# Mutating a minibinder against mitochondrial ribosomal protein bL33m

The target was the large ribosomal subunit protein bL33m from Neoptera: MFLTNVLLKKAKSKMIMVLMESVVSGHQCMKIRERLADKLEFIRFDPYIQQDSLYKERKKIRSIKSS

The starting binder had 94 residues: SNDDDDEGFSPEDRRNIRNYARLGIEHARELRRRLRRSGIRSREARRLLREARRKIRELRRLLRRGASYDEIARVMDQLMDVMGRIYSLLKAAQ

Here is the predicted structure of the unmutated complex.
């Protein structure tokens, strides 16, 4: 009965968790993005310096588990 | 359920997320105090105070029970968003 099993064909998730790091303080946070999307880059409140700083993507941490 | 979870996680990364979460709680508590002292009484300010308290409690619970890196990271991300909104409100009032 499982003729069209998208879950099995695309076992790897569409989403990944990536490690983001402040270029100012080294503070790290994590974001989820589509696997094929461009690498993330954004300005966000940085609690180490109590003001906004630029965050850049450092590495993929893992695929988001969902069938 | 843990097949892909360990890639990219070093022992240092695991320790760092817990430390960041503990510090994040303290930073969020300080921002809550600043907002309460500011005299700002808007509906948004009241909502942000409640949201921050809820996220702090949730994050403490996760830390206490040894929750996964993923769960801590997700709640920490939400707490960071709340902190940023509190900061923006305080900055706009200056």
């Amino acid at each position: 009965m499982f003729l069209t099993n998208v879950l099995l064909k695309k076992a790897k998730s569409k989403m990944i968790m990536v490690l983001m790091e402040s270029v100012v303080s080294g503070h790290q946070c994590m974001k989820i993005r589509e696997r094929l999307a461009d690498k993330l880059e954004f300005i966000r409140f940085d609690p180490y310096i109590q003001q906004d700083s630029l965050y850049k993507e450092r590495k993929k941490i893992r695929s988001i588990k969902s069938s | 359920s843990n097949d892909d979870d360990d890639e990219g996680f070093s022992p240092e990364d695991r320790r760092n997320i817990r430390n960041y979460a503990r510090l994040g709680i303290e930073h969020a508590r300080e921002l809550r105090r600043r907002l309460r002292r500011s005299g700002i009484r808007s509906r948004e300010a009241r909502r942000l105070l409640r949201e921050a308290r809820r996220k702090i409690r949730e994050l403490r619970r996760l830390l206490r029970r040894g929750a996964s890196y993923d769960e801590i990271a997700r709640v920490m991300d939400q707490l960071m968003d709340v902190m940023g909104r509190i900061y923006s409100l305080l900055k706009a009032a200056q």

The site lay mostly on the target's strands, with Pro47 and Tyr48 in a loop. Binder helix 1 met that loop, while helix 3 covered target Met17, Met30 and Phe45 and paired its acids with target Lys31, Arg44 and Arg62. All structures and binding effects here were computed, not measured in a laboratory.

## Design 1: D5Y+A73N

D5Y+A73N was predicted to impair binding severely, and no reliable pose emerged. Binder Asp5, in a loop, had made no lasting contact, whereas Ala73 in helix 3 had rested on target Met30. A larger, polar asparagine may suit that greasy neighbour poorly, though the tyrosine could share the blame.

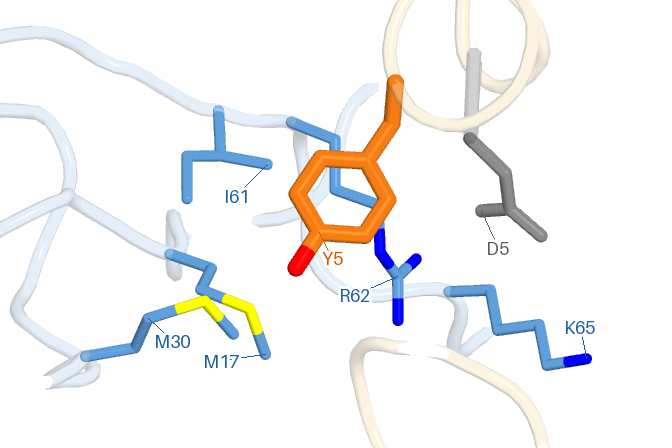
D5Y laid onto the earlier pose near target Met17, Ile61 and Arg62, with the old side chain gray, the new one orange and target residues blue. Only one of the repeated predictions is pictured each time, with dashes for its possible hydrogen bonds; the text goes by what most predictions agree on, which may be fewer bonds.

## Design 2: Y20G+M80N

With Y20G+M80N, the binder was less likely to bind, by the model, and its placement became uncertain. Binder Tyr20 had hydrogen-bonded to the target's Gly26 backbone and leaned on Gln28 and Tyr48. Binder Met80 had nestled against target His27, Cys29 and Arg44. Both mutations removed nonpolar surface, plausibly loosening both helices.

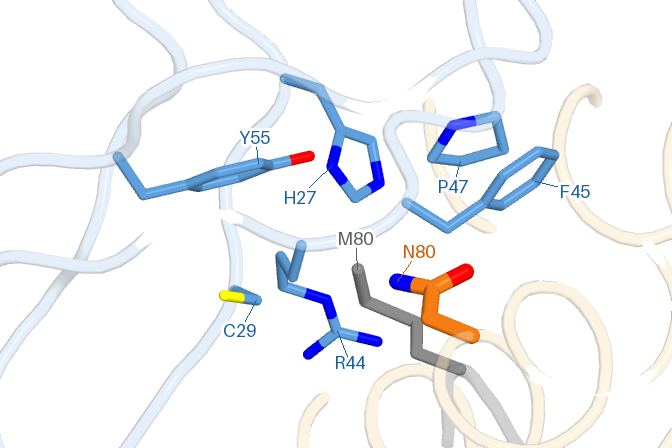
M80N beside target His27, Cys29 and Arg44.

## Design 3: D77Y+Y87R

D77Y+Y87R was expected to give a much weaker binder. Binder Asp77 had formed salt bridges with target Lys31 and Arg44, and Tyr87 had lain against target Phe45 and Gln51. The model could not place the variant confidently, perhaps because it lost an acid and gained a base opposite a positively charged target.

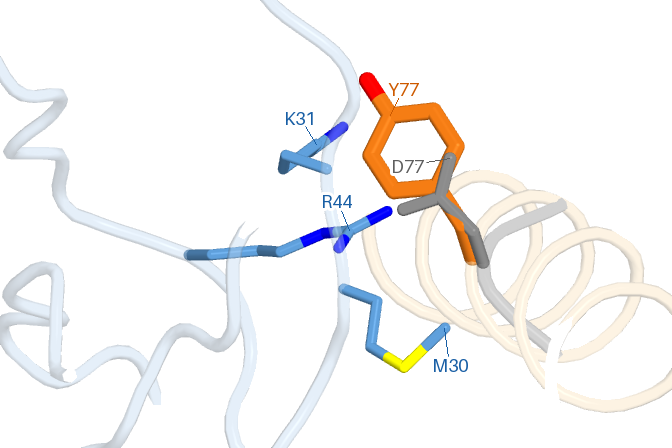
D77Y laid onto the earlier pose near target Met30, Lys31 and Arg44.

## Design 4: L23I+Y69W

The L23I+Y69W design was predicted to bind worse. Binder Leu23 had touched target Tyr48, and Tyr69 had touched target Ile61. Both replacements kept similar chemistry but altered shape. With no trustworthy pose, the contacts did not explain the loss.

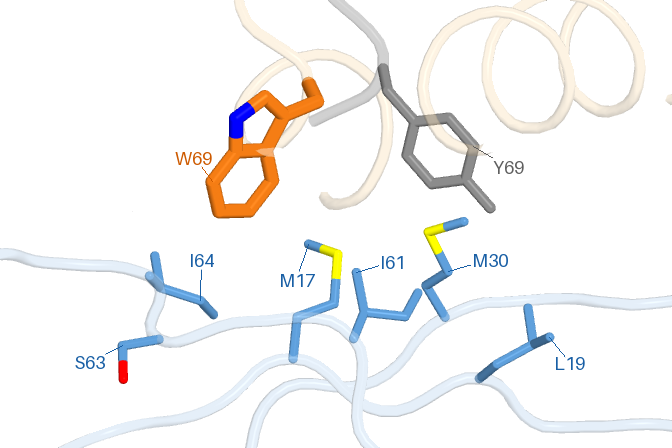
Y69W near target Met17, Met30 and Ile61.

## Design 5: R74L+G84M

R74L+G84M was predicted to be highly damaging and left the binding mode unresolved. In binder helix 3, Arg74 had lacked a stable partner, and Gly84 had only grazed target Phe45. Glycine can let a helix approach closely, so methionine may have crowded that spot.

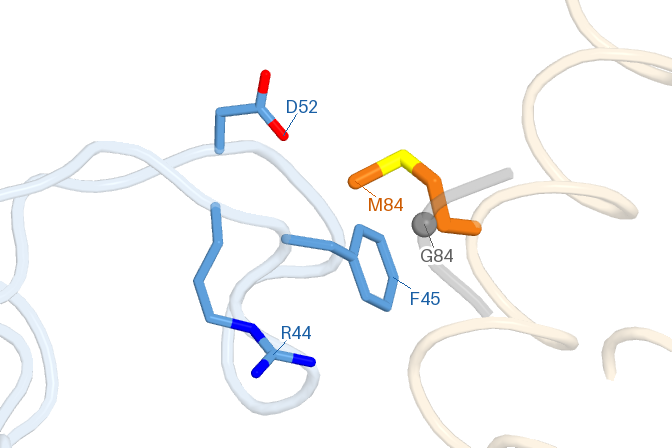
G84M near target Arg44, Phe45 and Asp52.

## Design 6: Y20R+R34D

Y20R+R34D made the binder far less likely to bind, by the model. Binder position 20 gave up the ring that had met target Gln28 and Tyr48, while Arg34 had merely brushed target Gln50. No dependable pose resulted, possibly because a charged arginine was unwelcome at position 20.

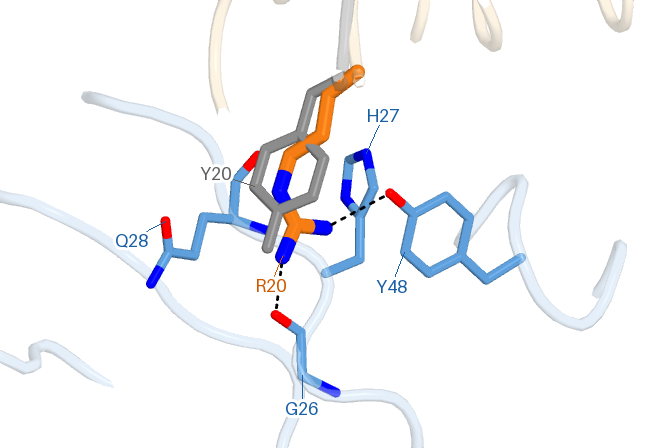
Y20R beside target Gly26, Gln28 and Tyr48.

## Design 7: D5E+M80D

A much weaker binder was expected from D5E+M80D, for which no convincing complex formed. The change at binder position 5 was conservative and affected no persistent contact. Suspicion therefore fell on Asp80, which would put a short, charged group where methionine had fitted against target His27, Cys29 and Arg44.

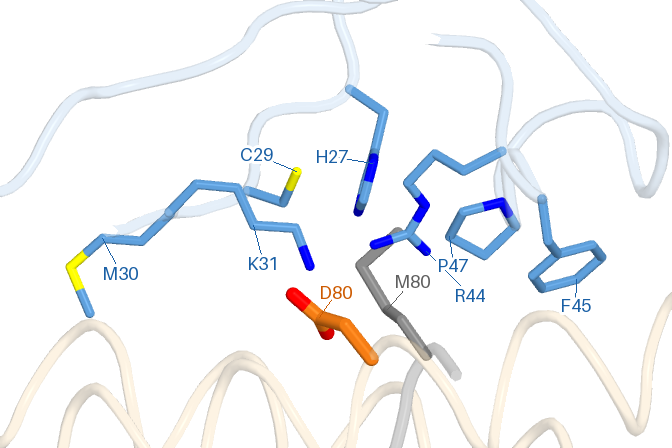
M80D near target His27, Cys29 and Arg44.

## Design 8: Y20V+H27A

Y20V+H27A was predicted to be tolerated, with little overall change. Binder Val20 still touched target Gln28, and Ala27 still touched target Pro47. Both positions lost their hydrogen bonds to the target backbone and their contact with Tyr48, suggesting that modest nonpolar packing could suffice here. The starting sequence remained the best design so far.

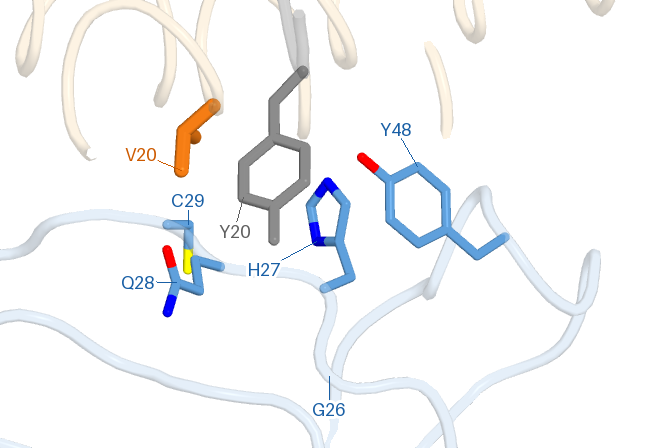
Y20V near target Gly26, Gln28 and Tyr48.

## Design 9: D70L+A73G

Predicted binding stayed about level with D70L+A73G. Binder Leu70 kept the contact with target Met17 but gave up aspartate's salt bridge to Arg62, while Gly73 scarcely reached target Met30. A better nonpolar match to Met17 may have offset these losses. The pair was not kept.

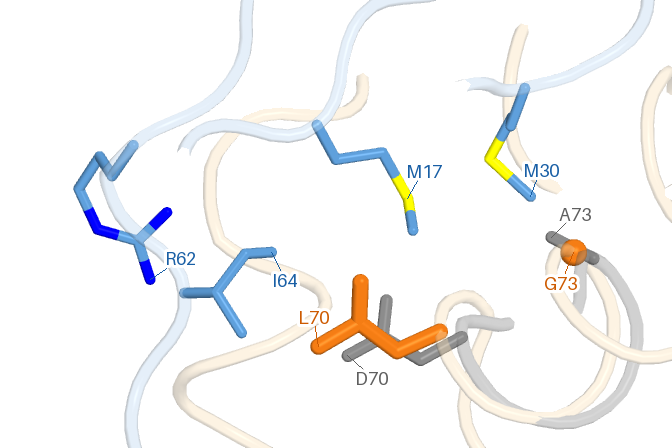
D70L+A73G near target Met17, Met30 and Arg62.

## Design 10: D77N+M80L

D77N+M80L was predicted to impair binding, and the pose became unreliable. Binder Asn77 resembled aspartate in shape but lacked the charge to pair with target Lys31 and Arg44. Leu80 stayed nonpolar but branched where methionine was slender and flexible. Either change could have been responsible.

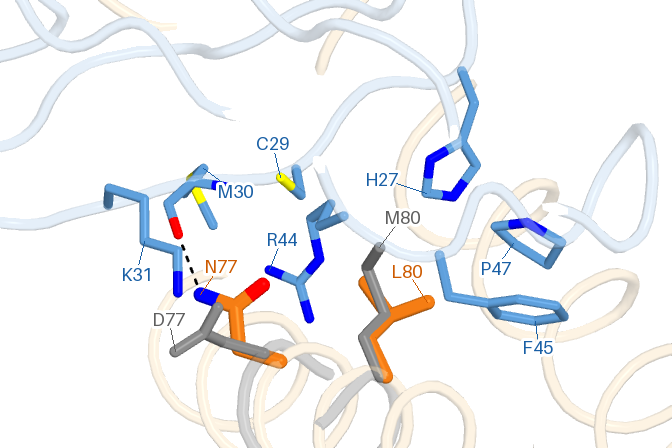
D77N+M80L near target Cys29, Lys31 and Arg44.

## Design 11: D4H+D77E

D4H+D77E was expected to bind about as well as the best design so far, and was not carried forward. Binder His4 lost aspartate's salt bridge to target Lys12. Glu77 retained the bridges to target Lys31 and Arg44, though not the backbone hydrogen bond with Arg44, and binder Lys91 gained a bridge to target Asp52. Charge seemed to matter more than exact length at position 77.

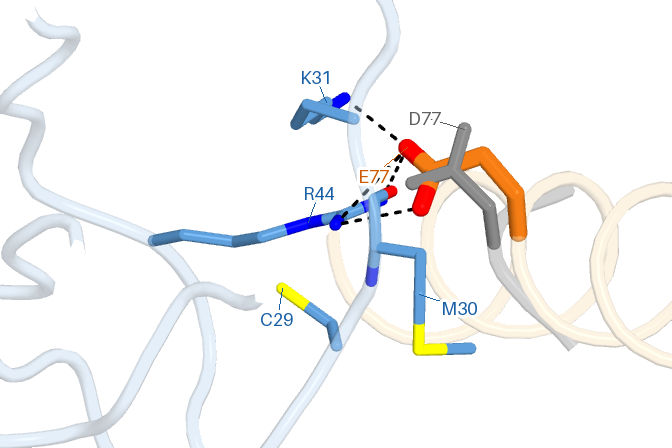
D77E beside target Lys31 and Arg44.

## Design 12: L23F+G84A

With L23F+G84A, the design was predicted to bind worse. Binder Phe23 reached target Pro47 as well as Tyr48, and Ala84 pressed on target Phe45, but binder Tyr87 lost touch with target Gln51. The extra bulk may have shifted the helices, a reminder that added contact need not mean a better fit.

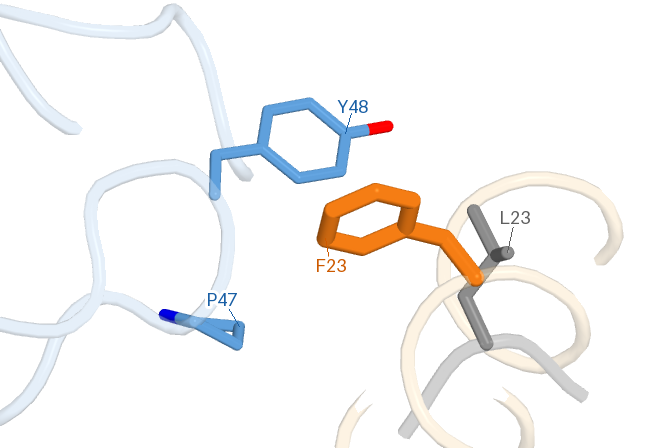
L23F beside target Pro47 and Tyr48.

## Design 13: G84R+Y87F

G84R+Y87F was predicted to be damaging, with no credible pose. Binder Phe87 preserved the ring that had faced target Phe45 and Gln51, dropping only the hydroxyl. Arg84 seemed the likelier problem, since it brought bulk beside target Phe45 and positive charge near Arg44.

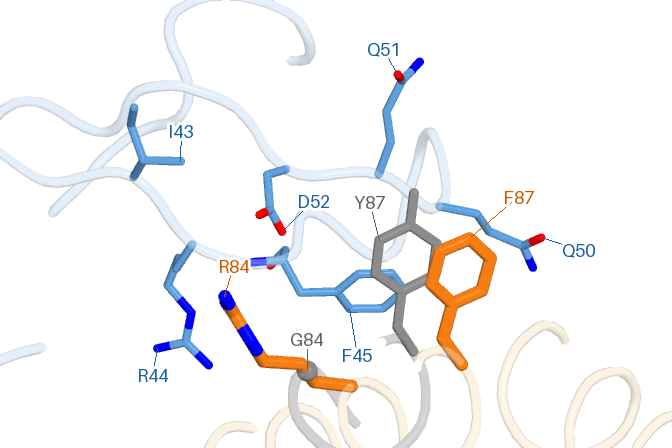
G84R+Y87F near target Arg44, Phe45 and Gln51.

## Design 14: D3E+H27A

D3E+H27A was predicted to improve binding and became the best design so far. Binder position 3 had no regular partner before or after. Ala27 kept touching target Pro47 while giving up histidine's backbone hydrogen bond and Tyr48 contact. Binder Leu23 and Met80 now also reached Pro47, and Tyr87 reached target Asp52. The smaller residue may have let the helices settle around the proline, although H27A was never tested alone.

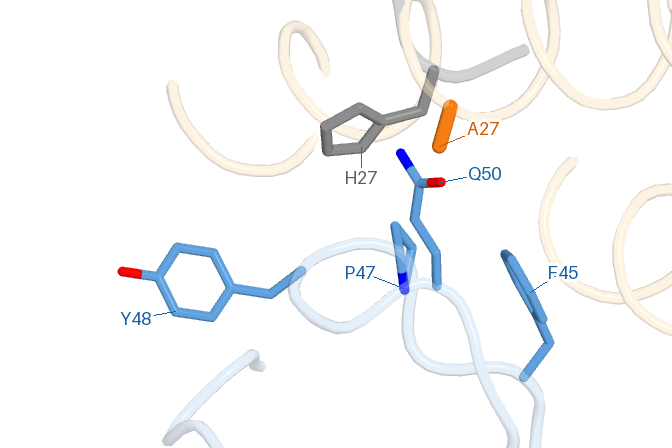
H27A near target Pro47 and Tyr48.

## Design 15: D70L+Y87W

Adding D70L+Y87W gave what was expected to be a stronger binder, and both mutations were kept. Binder position 70 exchanged its salt bridge with target Arg62 for packing against Met17. Trp87 held on to target Phe45 and Gln51, but not Asp52. Elsewhere, binder Asp4 gained a backbone hydrogen bond with target Arg62, while Tyr69 left target Met30 and Ile61. D70L had been part of a neutral pair earlier, so the broader ring may have helped, but the backgrounds differed.

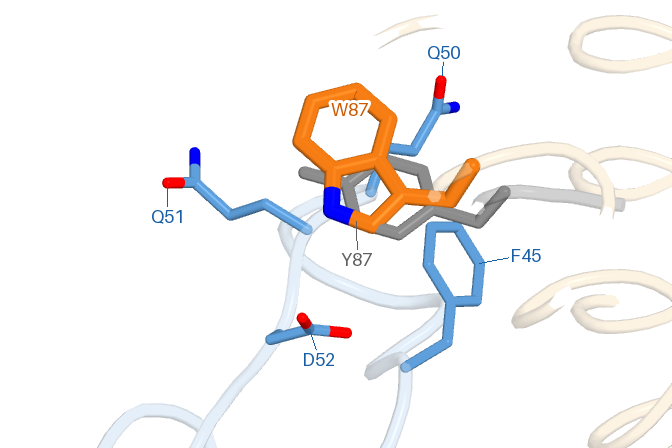
Y87W beside target Phe45, Gln51 and Asp52.

## Design 16: K55L+M80V

K55L+M80V was predicted to bind far worse than the best design so far. Binder position 55, in helix 2, made no sustained contact with either side chain. Val80 touched target Arg44, Phe45 and Pro47 but lost methionine's reach to His27 and Cys29. Binder Asp77 and Lys91 also lost their salt bridges to target Lys31 and Asp52, respectively. The short, branched valine may have changed how helix 3 sat.

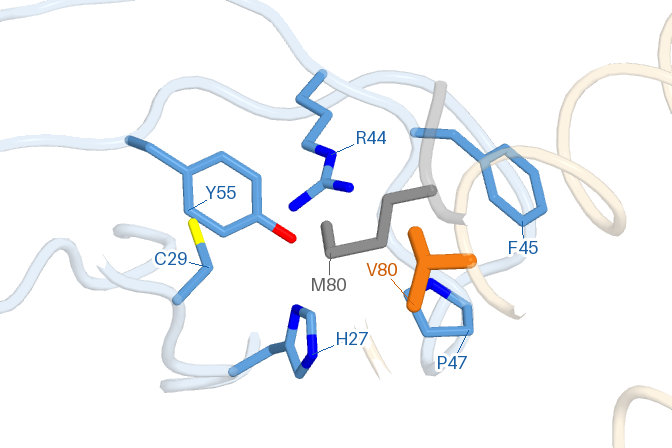
M80V among target His27, Cys29, Arg44, Phe45 and Pro47.

## Design 17: L23V+K55L

L23V+K55L was predicted to be advantageous and was carried forward. Binder Val23 retained leucine's contacts with target Pro47 and Tyr48, and Tyr20 gained a hydrogen bond to target Gln28, perhaps because helix 1 could sit closer. Leu55 again had no steady role at the interface. Its presence here pointed to M80V as the main cause of the previous loss.

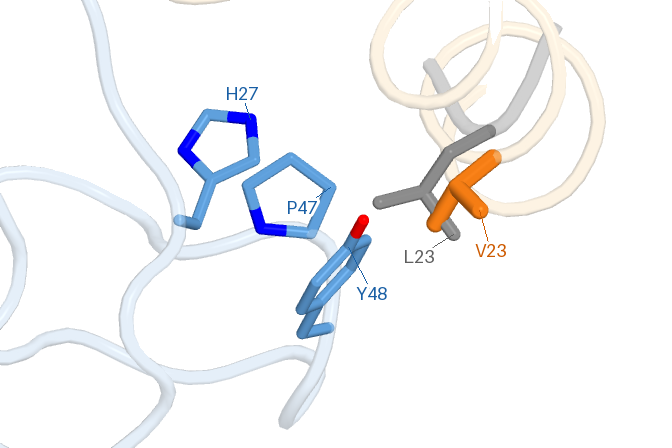
L23V beside target Pro47 and Tyr48.

## The best design and what the target wants

Design 17 was the best overall, carrying D3E+L23V+H27A+K55L+D70L+Y87W: SNEDDDEGFSPEDRRNIRNYARVGIEAARELRRRLRRSGIRSREARRLLREARRLIRELRRLLRRGASYLEIARVMDQLMDVMGRIWSLLKAAQ

It was predicted to bind far better than the start, with a confidently modelled interface.

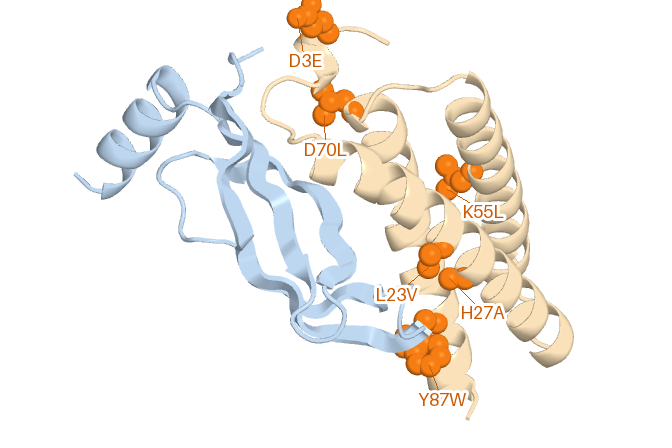
The final complex, with the target pale blue, the binder pale orange and side chains that differ from the start as orange spheres.

Because mutations came in pairs, preferences at single positions are inferences. In binder helix 3, the predictions favored an acid at 77 for target Lys31 and Arg44, supported by Asp81, and methionine at 80 to reach target His27 and Cys29. They also favored leucine at 70 against target Met17 and Met30, and tryptophan at 87 against target Phe45 and Gln51.

In helix 1, the predictions favored compact nonpolar residues, Val23 and Ala27, around target Pro47, with Tyr20 against target Gln28 and Tyr48. Valine at 20 appeared tolerable.

The changes to avoid, by the model, were removing the charge at binder position 77, replacing Met80, and putting glycine or arginine at 20. Every design that enlarged Gly84 was also predicted to bind worse, so the predictions favored leaving room beside target Phe45.